One serine gives this surface its character: the one in the short stretch Asp-Ser-Leu, where an acyl carrier protein holds the phosphopantetheine arm that ferries growing acyl chains. The target here is an acyl carrier protein from Bdellovibrionota, and the binder is an antibody Fv, a VH domain paired with a VL domain. Every structure and every outcome below is computed, and nothing has been measured at the bench.

Target, acyl carrier protein: MVQEELISKINVTLSEEFELPIEKLTSEAHLVDDLGLDSLDAVDMLVHIEDELGMKLDVEKVQHARTLGDIYKLIGEVSSDSN

Starting binder, VH then VL: VH: QVQLVESGGGVVQPGRSLRLSCAASGFTSSGQPMHWVRQAPGKGLEWVAIISRDGDRKYYADSVKGRFTISRDNSKNTLHLQMNSLRAEDTAIYYCAREMYDEDGGLRFPLIAVWGQGTTVTVSS VL: QSVLTQPPSVSEAPRQRVTISCSGSSSNIELLLVNWYQQFPGKAPKLLIYYTSDRASGVSDRFSGSKSGTSASLAISGLQSEDEAYYYCAAIFRYSNLTVFGGGTKLTVL

Folding the sequences together gives this model.
């Protein structure tokens, strides 16, 4: 499915760029509390995801993300709208 | 009642060093990235440096890269700026600043929200 | 070389509306998020608007912010004499972890 393929690409990217174990990368994982990310990681995460998936994310929506699932949802919305 | 208080400013000759400190009270600084921002006399604000919440990642303005070092001690709730090889153009009020606390625990882009009152550095012969 | 351009000054009569612009280079830079700060002479800056349009705690609804592409605006309606101050925009650019401040705008209430 397109959704599962997007999630897999995102998780590989995050695992590689932030040295996070792939098993921690779940929809329920809190970006700050569980994954230890902060505002500096937010910019890097945005850039890496956009580069890997060839898309631009709405930064005003990204800034409200709490969990990795919130990121997956935003990416799904952009993928749907590009059709 | 959040407060940031800077100290360590003074008058020094070019080429000398100064170390600025910032003490945080009313909250712990360990949960947020912190910044230094400066303002030369009669001029605008210039961002200087940022340090991550754990202190491991640091970024600097090109004008100070290689000469200034930002650091933090989370056990003491303090932020520091080591300024080496000072130049006349480093003359400014230096503000310690903290990013906005996010009550929801969300990931935010950098956002300077809380400012100290500043400490003055004058570099002149 | 300022990456963010603000007019050096703006002025307007009491109770009127004024807009302060903040522009990035259209050829190279897309503004990610824009914040606005108020600074009275001799005082530290104070956050007014964050994430383009959200008001900081305690900020009057006379202050509003917006963004379009590489440009952002701070609007102040119902101008009062206590609004006389310097106003700075600050932004994060896509592909940068660096905060950049605009040059500042002096607001005079006539």
């Amino acid at each position: 499915m397109v959704q599962e393929e997007l999630i897999s690409k995102i998780n590989v990217t995050l695992s590689e760029e932030f040295e996070l174990p792939i098993e921690k990368l779940t929809s329920e994982a809190h970006l700050v509390d569980d994954l230890g990310l902060d505002s500096l990681d937010a910019v890097d995460m945005l850039v890496h995801i956009e580069d890997e998936l060839g898309m631009k994310l709405d930064v005003e929506k990204v800034q409200h993300a709490r969990t990795l699932g919130d990121i997956y949802k935003l990416i799904g919305e952009v993928s749907s709208d590009s059709n | 009642q959040v407060q940031l208080v800077e100290s360590g400013g003074g008058v020094v000759q070019p080429g000398r060093s100064l170390r600025l400190s910032c003490a945080a009270s009313g909250f712990t600084s360990s949960g947020q990235p912190m910044h230094w921002v400066r303002q030369a006399p009669g001029k605008g604000l210039e961002w200087v440096a940022i340090i991550s919440r754990d202190g491991d990642r640091k970024y600097y303005a090109d004008s100070v890269k290689g000469r200034f070092t930002i650091s933090r001690d989370n056990s003491k709730n303090t932020l520091h700026l080591q300024m080496n090889s000072l130049r006349a153009e480093d003359t400014a009020i230096y503000y310690c600043a903290r990013e906005m606390y996010d009550e929801d625990g969300g990931l935010r882009f950098p956002l300077i929200a809380v400012w100290g009152q500043g400490t003055t550095v004058t570099v002149s012969s | 070389q300022s990456v963010l351009t603000q007019p050096p000054s703006v002025s307007e009569a009491p109770r009127q509306r004024v807009t302060i612009s903040c522009s990035g280079s259209s050829s190279n830079i897309e503004l990610l998020l824009v914040n606005w700060y108020q600074q009275f002479p001799g005082k530290a800056p104070k956050l007014l608007i964050y994430y383009t349009s959200d008001r900081a705690s305690g900020v009057s609804d006379r202050f509003s912010g917006s963004k379009s592409g590489t440009s952002a605006s701070l609007a102040i309606s119902g101008l009062q004499s206590e609004d006389e101050a310097y106003y700075y925009c600050a932004a994060i650019f896509r592909y940068s972890n660096l905060t950049v401040f605009g040059g500042g705008t002096k607001l005079t209430v006539l």

Residues are numbered sequentially along each chain shown, not by an antibody numbering scheme. The serine is S39 of the target. D38 sits just before it in a loop, and L40 follows it in a helix that continues through D41, A42, V43, D44, L46 and V47. A second helix brings V59, V62 and Q63 alongside, with A65 and R66 in the loop beyond. The site is thus a greasy groove with charged edges.

In the starting model, E99 of VH hydrogen-bonds to S39. L107 and F109, both in CDR-H3, fill the groove, while I50, R57 and Y59 in CDR-H2 cover L40. VL lies toward K56, V59 and E50. Each trial below changes the parent, meaning the best design so far, which at first is the starting binder.

## Trial 1: VL R94I

This mutation replaces a charged residue in CDR-L3 with a greasy one. Its predicted effect on target engagement is close to nil, leaving the binder comparable to the parent, which stays as it was.

In the parent, R94 forms a salt bridge with the target's E50 and packs against K56, a residue of its own charge. I94 gives that up and rests on L46 and V59 instead. The salt bridge between E30 of VL and K56 also disappears, while R57 of VH gains a hydrogen bond to the backbone of L40. Greasy contact may simply be repaying the lost charge pairing.

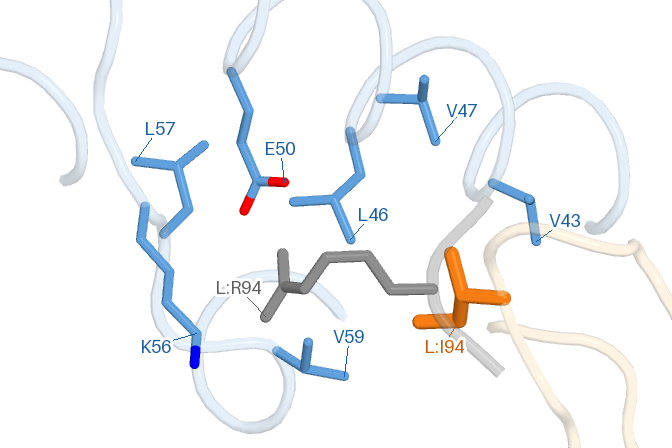
Close-up of VL R94I, with the old side chain in gray, the new one in orange and target residues including E50, K56, L46 and V59 in blue. Dashes in these pictures mark polar contacts in a single prediction; some don't hold up in repeat predictions, and the text doesn't count them.

## Trial 2: VL Y95H

The neighboring CDR-L3 position changes from tyrosine to histidine. Relative to the parent, Y95H seems to leave complex formation with the target about unaffected, as far as the model can tell, and it is not carried forward.

Y95 packs on the target's V47, near the end of the helix. H95, smaller and more polar, keeps no steady contact. The likely inference is that this one contact at the rim contributes little in this parent.

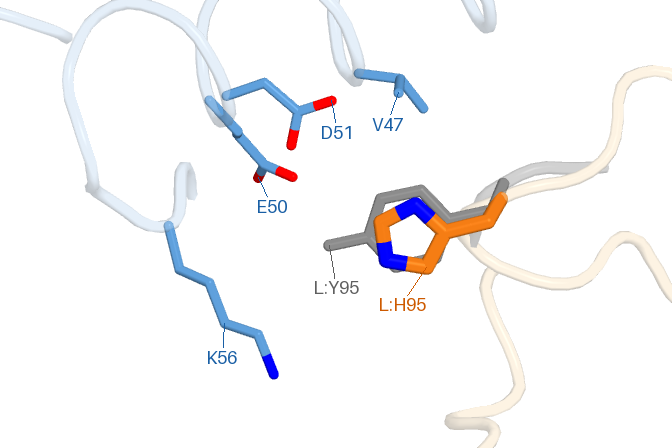
Close-up of VL Y95H beside V47, E50, D51 and K56 of the target.

## Trial 3: VH G106R

Here a glycine in CDR-H3, a residue with no side chain, becomes a long, positively charged arginine. The computed verdict on this variant is beneficial, and G106R joins the parent.

G106 has only glancing contact with V32, A65 and R66 of the target. R106 packs on H64 and R66. Other VH residues gain hydrogen bonds in the same model: R53 to the backbone of V32, Y59 to D44, and R108 to Q63. Sheer reach probably explains the gain better than charge does, since R66 is itself positive.

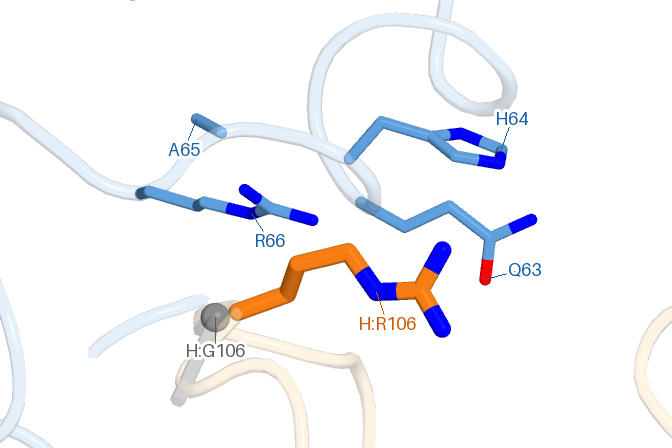
Close-up of VH G106R beside Q63, H64, A65 and R66 of the target.

## Trial 4: VH G105D + P110G

Both mutations fall in CDR-H3: an acidic residue arrives at 105, and a proline gives way to glycine at 110. Together they are predicted to render the binder far less potent at binding the target than the parent, which is kept.

G105 lightly touches V32 and R66, whereas D105 lies near D33, an acid facing an acid. P110 packs on S39 and V43, but G110 only grazes S39. The hydrogen bonds from R53 to V32 and from R108 to Q63 are lost as well. Charge repulsion and lost packing could each contribute, and the pair cannot be separated.

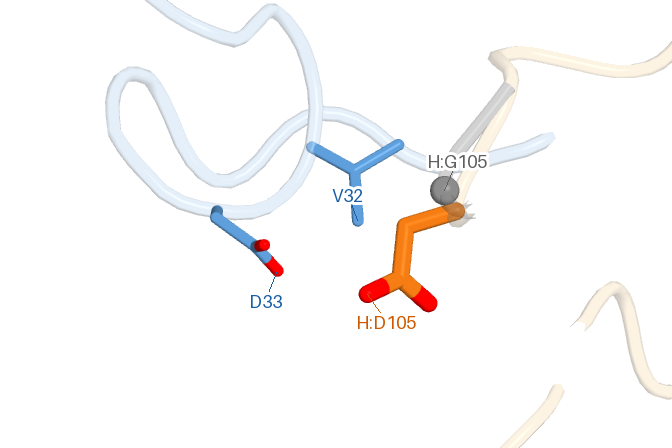
Close-up of VH G105D beside V32 and D33 of the target.

## Trial 5: VH K58R + VH F109L + VL Y95F

One mutation lies in CDR-H2, one in CDR-H3 and one in CDR-L3. The thing to know about this trio is that it is predicted to weaken the interaction with the target, so the parent stands.

F109 reaches A42, V43, L46, V59, V62 and Q63, while L109 keeps only A42, V43 and V59. Y95, which in this parent packs on V47 and hydrogen-bonds to D51, loses both contacts as F95. K58 has only a slight touch on L40, and R58 has no steady one. The smaller side chain at 109 plausibly fills the groove less well, though the trio leaves its share of the loss unproven.

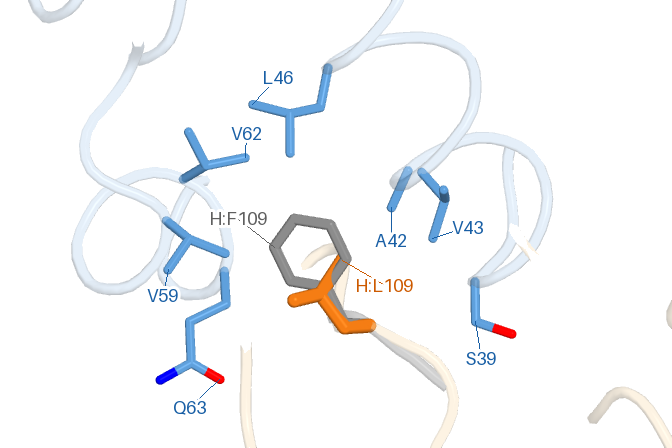
Close-up of VH F109L beside S39, A42, V43, L46, V59, V62 and Q63 of the target.

## Trial 6: VH I50T + VH R108F + VL L33F

These mutations touch CDR-H2, CDR-H3 and CDR-L1. For the three together against the target, the prediction is essentially no effect, and the parent is unchanged.

T50 still packs on L40, as I50 does, and F33 covers V59 and Q63, as L33 does. The large change is at 108. R108 packs on Q63 and hydrogen-bonds to its side chain and backbone, whereas F108 turns to L31, L37, D38, A42 and M45. Meanwhile R106 loses H64 and R66, and D102 gains a salt bridge with R66. Gains and losses may cancel, which would hide any merit or fault in a single mutation.

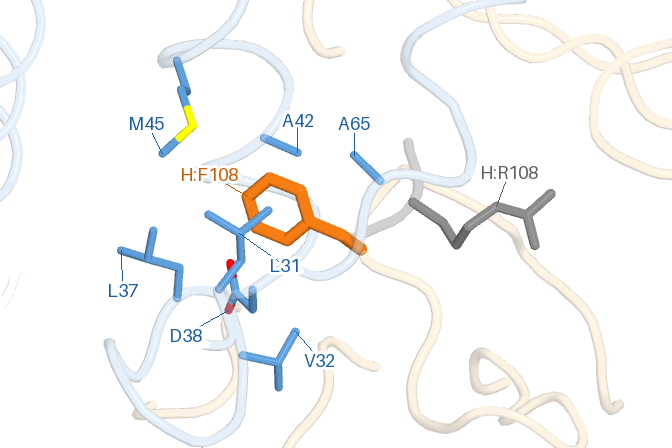
Close-up of VH R108F beside L31, V32, L37, D38, A42, M45 and A65 of the target.

## Trial 7: VH R53V + L107F

A charged CDR-H2 residue becomes greasy, and a CDR-H3 leucine becomes a larger phenylalanine. The predicted effect of the pair on target engagement is a reduction relative to the parent, which is retained.

V53 keeps the backbone hydrogen bond to D38 and the packing there, but loses the arginine side chain's hydrogen bonds to the backbones of V32 and G36. F107 keeps its backbone pairing with A65 and much of the greasy contact, giving up V32 and D38 and adding D41. The hydrogen bonds from Y59 to D44 and from R108 to Q63 also go. Lost polar contacts are a reasonable suspect, without showing which mutation matters more.

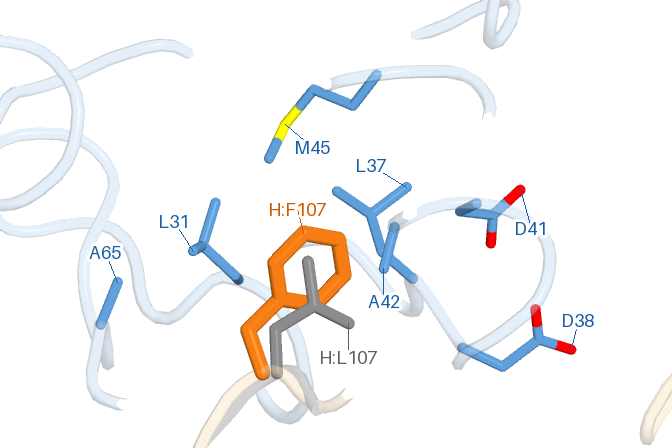
Close-up of VH L107F beside L31, L37, D38, D41, A42, M45 and A65 of the target.

## Trial 8: VH R106Y + L107D + R108L

Three consecutive CDR-H3 residues change at once. Relative to the parent, the combination seems to disfavor complex formation with the target in the model, and none of it is kept.

Y106 leaves H64 and R66 for V32. D107 abandons the greasy cluster of L31, V32, L37, A42 and M45, along with its backbone pairing to A65, and binds H64 and R66 instead. L108 moves onto L37, D38, A42 and M45 but gives up Q63. An acid is a poor match for a greasy pocket, which may account for part of the loss, even with L108 covering some of the same ground.

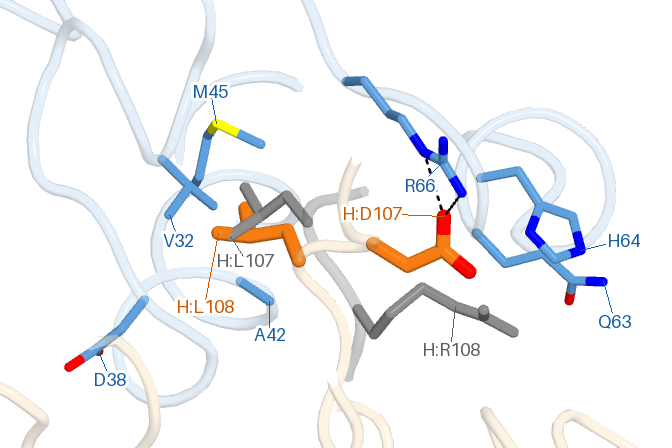
Close-up of VH L107D + R108L beside V32, D38, A42, M45, Q63, H64 and R66 of the target.

## Trial 9: VH D104E + VL L33F

One mutation lengthens an acid in CDR-H3, and the other enlarges a greasy residue in CDR-L1. The computed verdict on the pair is beneficial, and both mutations enter the parent.

E104 keeps the backbone hydrogen bond to R66 that D104 makes. F33 stays on V59 and Q63 and adds E60, while Y59 of VH loses its hydrogen bond to D44. The broader aromatic surface at 33 offers a modest explanation, but the contribution of D104E is not isolated.

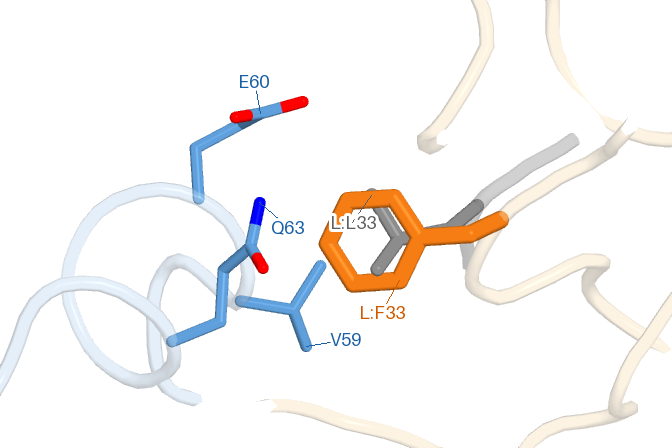
Close-up of VL L33F beside V59, E60 and Q63 of the target.

## Trial 10: VH S52G + L107P + R108L

A CDR-H2 serine becomes glycine, while two neighbors in CDR-H3 become proline and leucine. The trio is predicted to render the binder far less potent at binding the target than the parent, which remains in place.

G52 has the same faint contact with D38 and L40 as S52. P107, however, merely brushes V32, losing the greasy cluster and the backbone pairing with A65. L108 takes over that cluster and pairs with the backbone of S39, but the R108 contacts with Q63 vanish. R106 also leaves H64 and R66. The loop's contacts appear to be reshuffled rather than simply removed, so the contacts alone do not explain so large a drop.

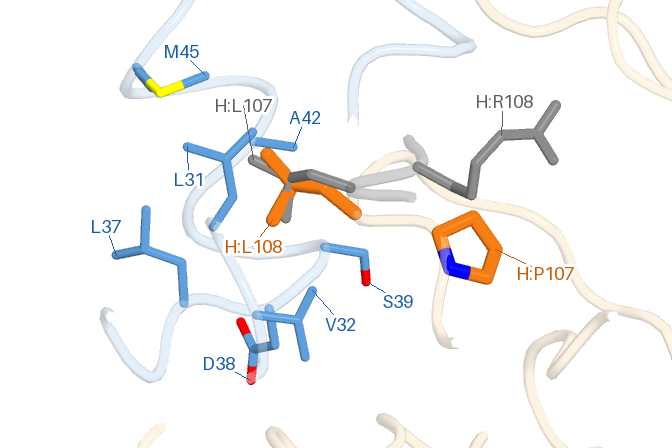
Close-up of VH L107P + R108L beside L31, V32, L37, D38, S39, A42 and M45 of the target.

## Trial 11: VH Q32L + VH R53K + VL N97H

These mutations sit in CDR-H1, CDR-H2 and CDR-L3. The thing to know about them is that, as a set, they are predicted to strengthen the interaction with the target, and all three are carried forward.

K53 retains the positive charge, the packing on D38 and the backbone hydrogen bond to D38. Its side chain also packs on G36 and hydrogen-bonds to that residue's backbone. H97 keeps the V43 contact and the D44 hydrogen bond of N97, and adds L40. Neither Q32 nor L32 has a steady contact. The larger ring at 97 may help by covering more surface, but the trial cannot divide the credit.

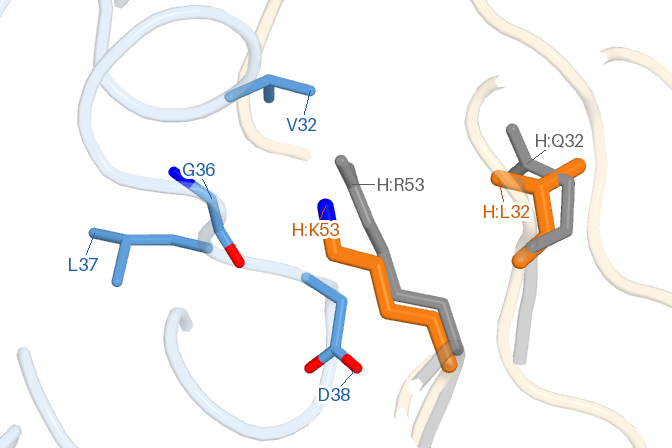
Close-up of VH Q32L + R53K beside V32, G36, L37 and D38 of the target.

## Trial 12: VH S52N + VL Y51W

A small CDR-H2 residue grows, and one aromatic replaces another in CDR-L2. For this pair against the target, the model expects about no effect, so the parent is unchanged.

N52 touches D38 and L40 as faintly as S52 does, and W51 packs on Q63 just as Y51 does. Elsewhere, R106 regains R66 while E104 loses its salt bridge with it. The near tie is plausible because both mutated positions keep their original contacts.

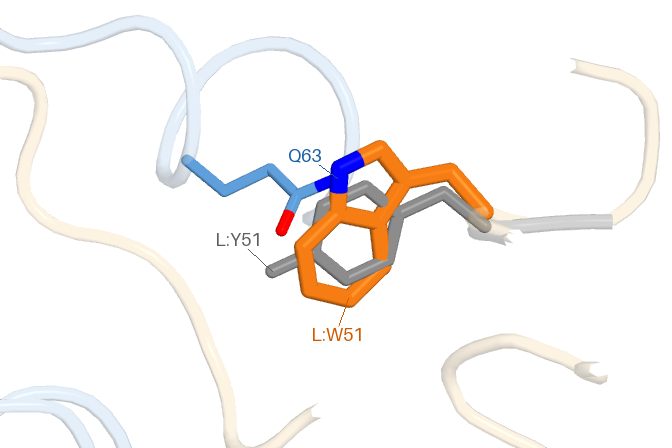
Close-up of VL Y51W beside Q63 of the target.

## Trial 13: VH R57Q

This single mutation removes a positive charge from CDR-H2. Its predicted effect on target engagement is small enough to call the binder comparable to the parent, and R57 stays.

R57 packs on L40 and forms salt bridges with D41 and D44. Q57 still packs on L40 and hydrogen-bonds to D41. The retained packing and polar contact may be enough to offset the lost charge.

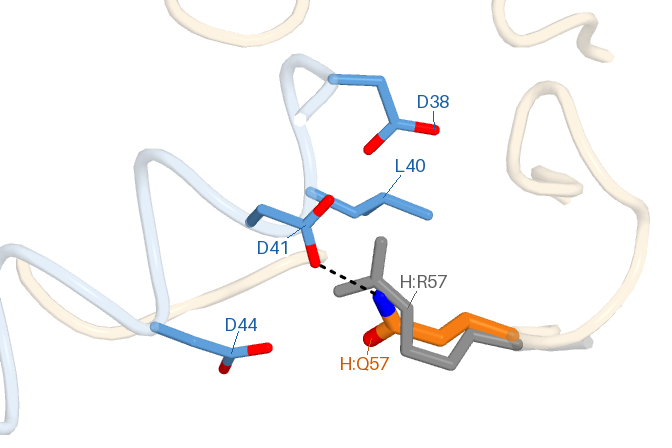
Close-up of VH R57Q beside D38, L40, D41 and D44 of the target.

## Trial 14: VH E104S + VL Y95N + VL H97P

One mutation shortens a CDR-H3 acid, and two alter CDR-L3. Relative to the parent, the trio seems to disfavor complex formation with the target in the prediction, and it is set aside.

S104 keeps the backbone hydrogen bond to R66 but loses the salt bridge of E104. N95 drops the contacts of Y95 with V47 and E50. P97 keeps V43 but gives up L40 and the hydrogen bond to D44. R57 finds new contacts at E17 and F18, evidently without full compensation. Lost polar and packing contacts together offer a likely reason, not a ranking of the three.

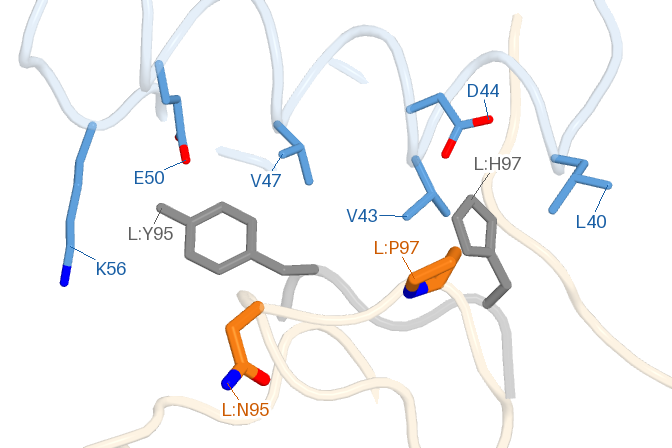
Close-up of VL Y95N + H97P beside L40, V43, D44, V47, E50 and K56 of the target.

## Trial 15: VH I50Y + VL E30I + VL Y95V

A greasy CDR-H2 residue becomes tyrosine, while CDR-L1 and CDR-L3 each lose a polar side chain. The computed verdict is detrimental, and the parent stands.

Y50 looks productive: it still packs on L40 and adds hydrogen bonds to D38, S39 and the backbone of L40. Yet I30 loses the salt bridge with K56, V95 loses V47 and E50, and R57 no longer packs on L40. The contacts do not settle which change costs most; they show only that extra hydrogen bonds need not produce a better prediction.

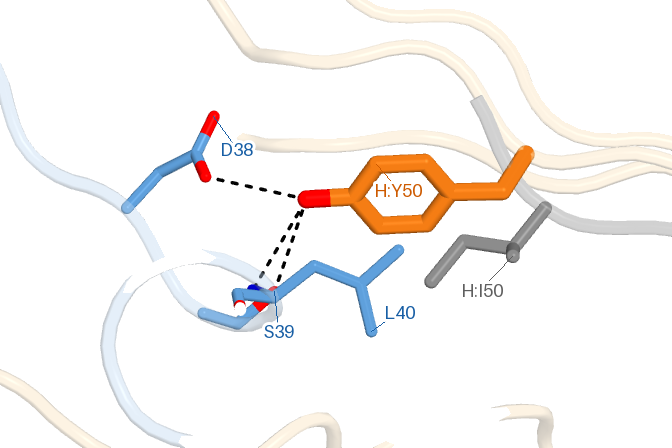
Close-up of VH I50Y beside D38, S39 and L40 of the target.

## Trial 16: VH I50A + VH F109L + VL R94Q

Two VH side chains shrink, and a VL charge is removed. Together these mutations are predicted to render the binder less potent at binding the target than the parent, which is kept.

A50 still packs on L40. L109 retains only A42 from a set that included V43, L46, V62 and Q63. Q94 has just a faint touch on E50 and K56, without the salt bridge or the hydrogen bond to the backbone of L57. Poorer filling of the groove at 109 is again a fair inference, though not an isolated one.

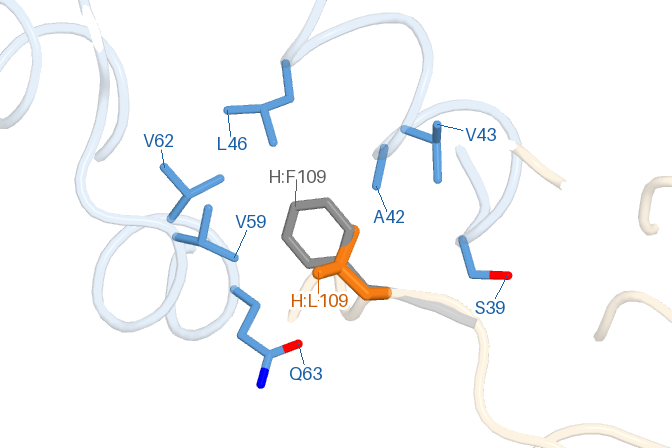
Close-up of VH F109L beside S39, A42, V43, L46, V59, V62 and Q63 of the target.

## Trial 17: VL E30F

An acidic CDR-L1 residue becomes a large aromatic. The thing to know about E30F is that it is predicted to leave the interaction with the target about as it was, so the parent keeps E30.

E30 forms a salt bridge with K56, while F30 scarcely meets that lysine. This charge pair, at the edge of the site, probably adds little by itself.

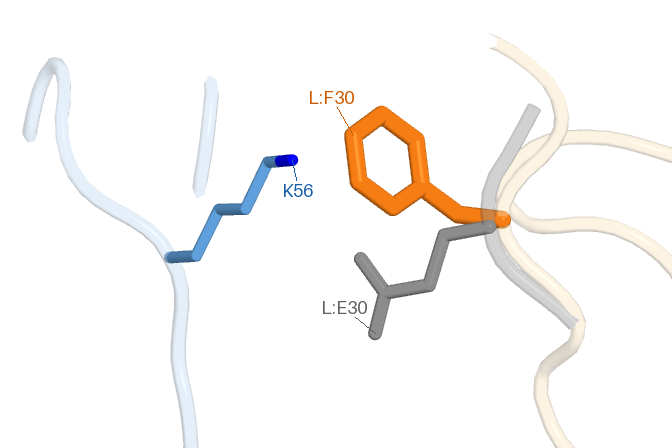
Close-up of VL E30F beside K56 of the target.

## The resulting design

The best design is the parent established in Trial 11. It carries Q32L, R53K, D104E and G106R in VH, with L33F and N97H in VL, and is predicted to bind far better than the starting binder.

Final binder, VH then VL: VH: QVQLVESGGGVVQPGRSLRLSCAASGFTSSGLPMHWVRQAPGKGLEWVAIISKDGDRKYYADSVKGRFTISRDNSKNTLHLQMNSLRAEDTAIYYCAREMYDEEGRLRFPLIAVWGQGTTVTVSS VL: QSVLTQPPSVSEAPRQRVTISCSGSSSNIELLFVNWYQQFPGKAPKLLIYYTSDRASGVSDRFSGSKSGTSASLAISGLQSEDEAYYYCAAIFRYSHLTVFGGGTKLTVL

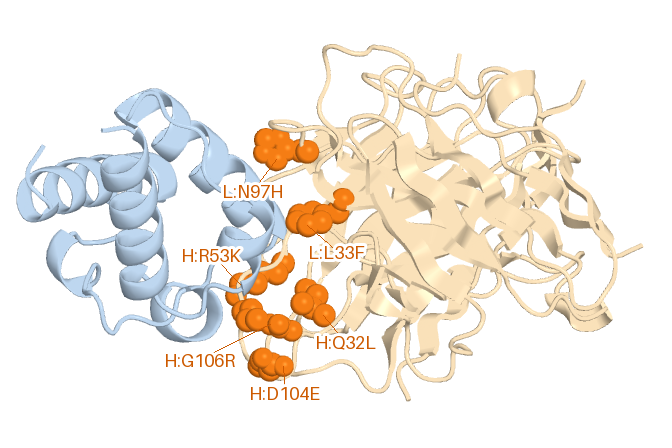
The whole final complex, with the target in pale blue, the binder in pale orange and the side chains that differ from the start as orange spheres.

## What this target wants from a binder

The predictions favor a greasy CDR-H3 core with polar and charged residues around it. At VH 107, leucine serves the cluster of L31, V32, L37, A42 and M45; phenylalanine, aspartate and proline all appear in losing combinations. At VH 109, phenylalanine spans A42, V43, L46, V62 and Q63, and leucine appears only in losing trios. Neither position was tested alone, so these are strong hints rather than proofs.

Around that core, a long side chain at VH 106 is the clearest single gain: arginine reaches H64 where glycine cannot. At VH 53, a positive, hydrogen-bonding side chain suits the backbone near G36, with lysine in a winning set and valine in a losing one. Glutamate at VH 104 can pair with R66, phenylalanine at VL 33 covers V59, E60 and Q63, and histidine at VL 97 joins L40 and V43 to D44. Each of these arrived with company, so its own share remains uncertain.

Other positions look forgiving. VL R94I, VL Y95H, VH R57Q and VL E30F each changed little alone, although Y95H and R94I were tried only in the starting binder. The predictions advise against placing an acid near D33, putting a charge into the greasy groove, or changing several CDR-H3 neighbors at once. They also caution against counting contacts as if all were equal: some salt bridges at the rim can go at little predicted cost, while combinations that disturb the center tend to lose.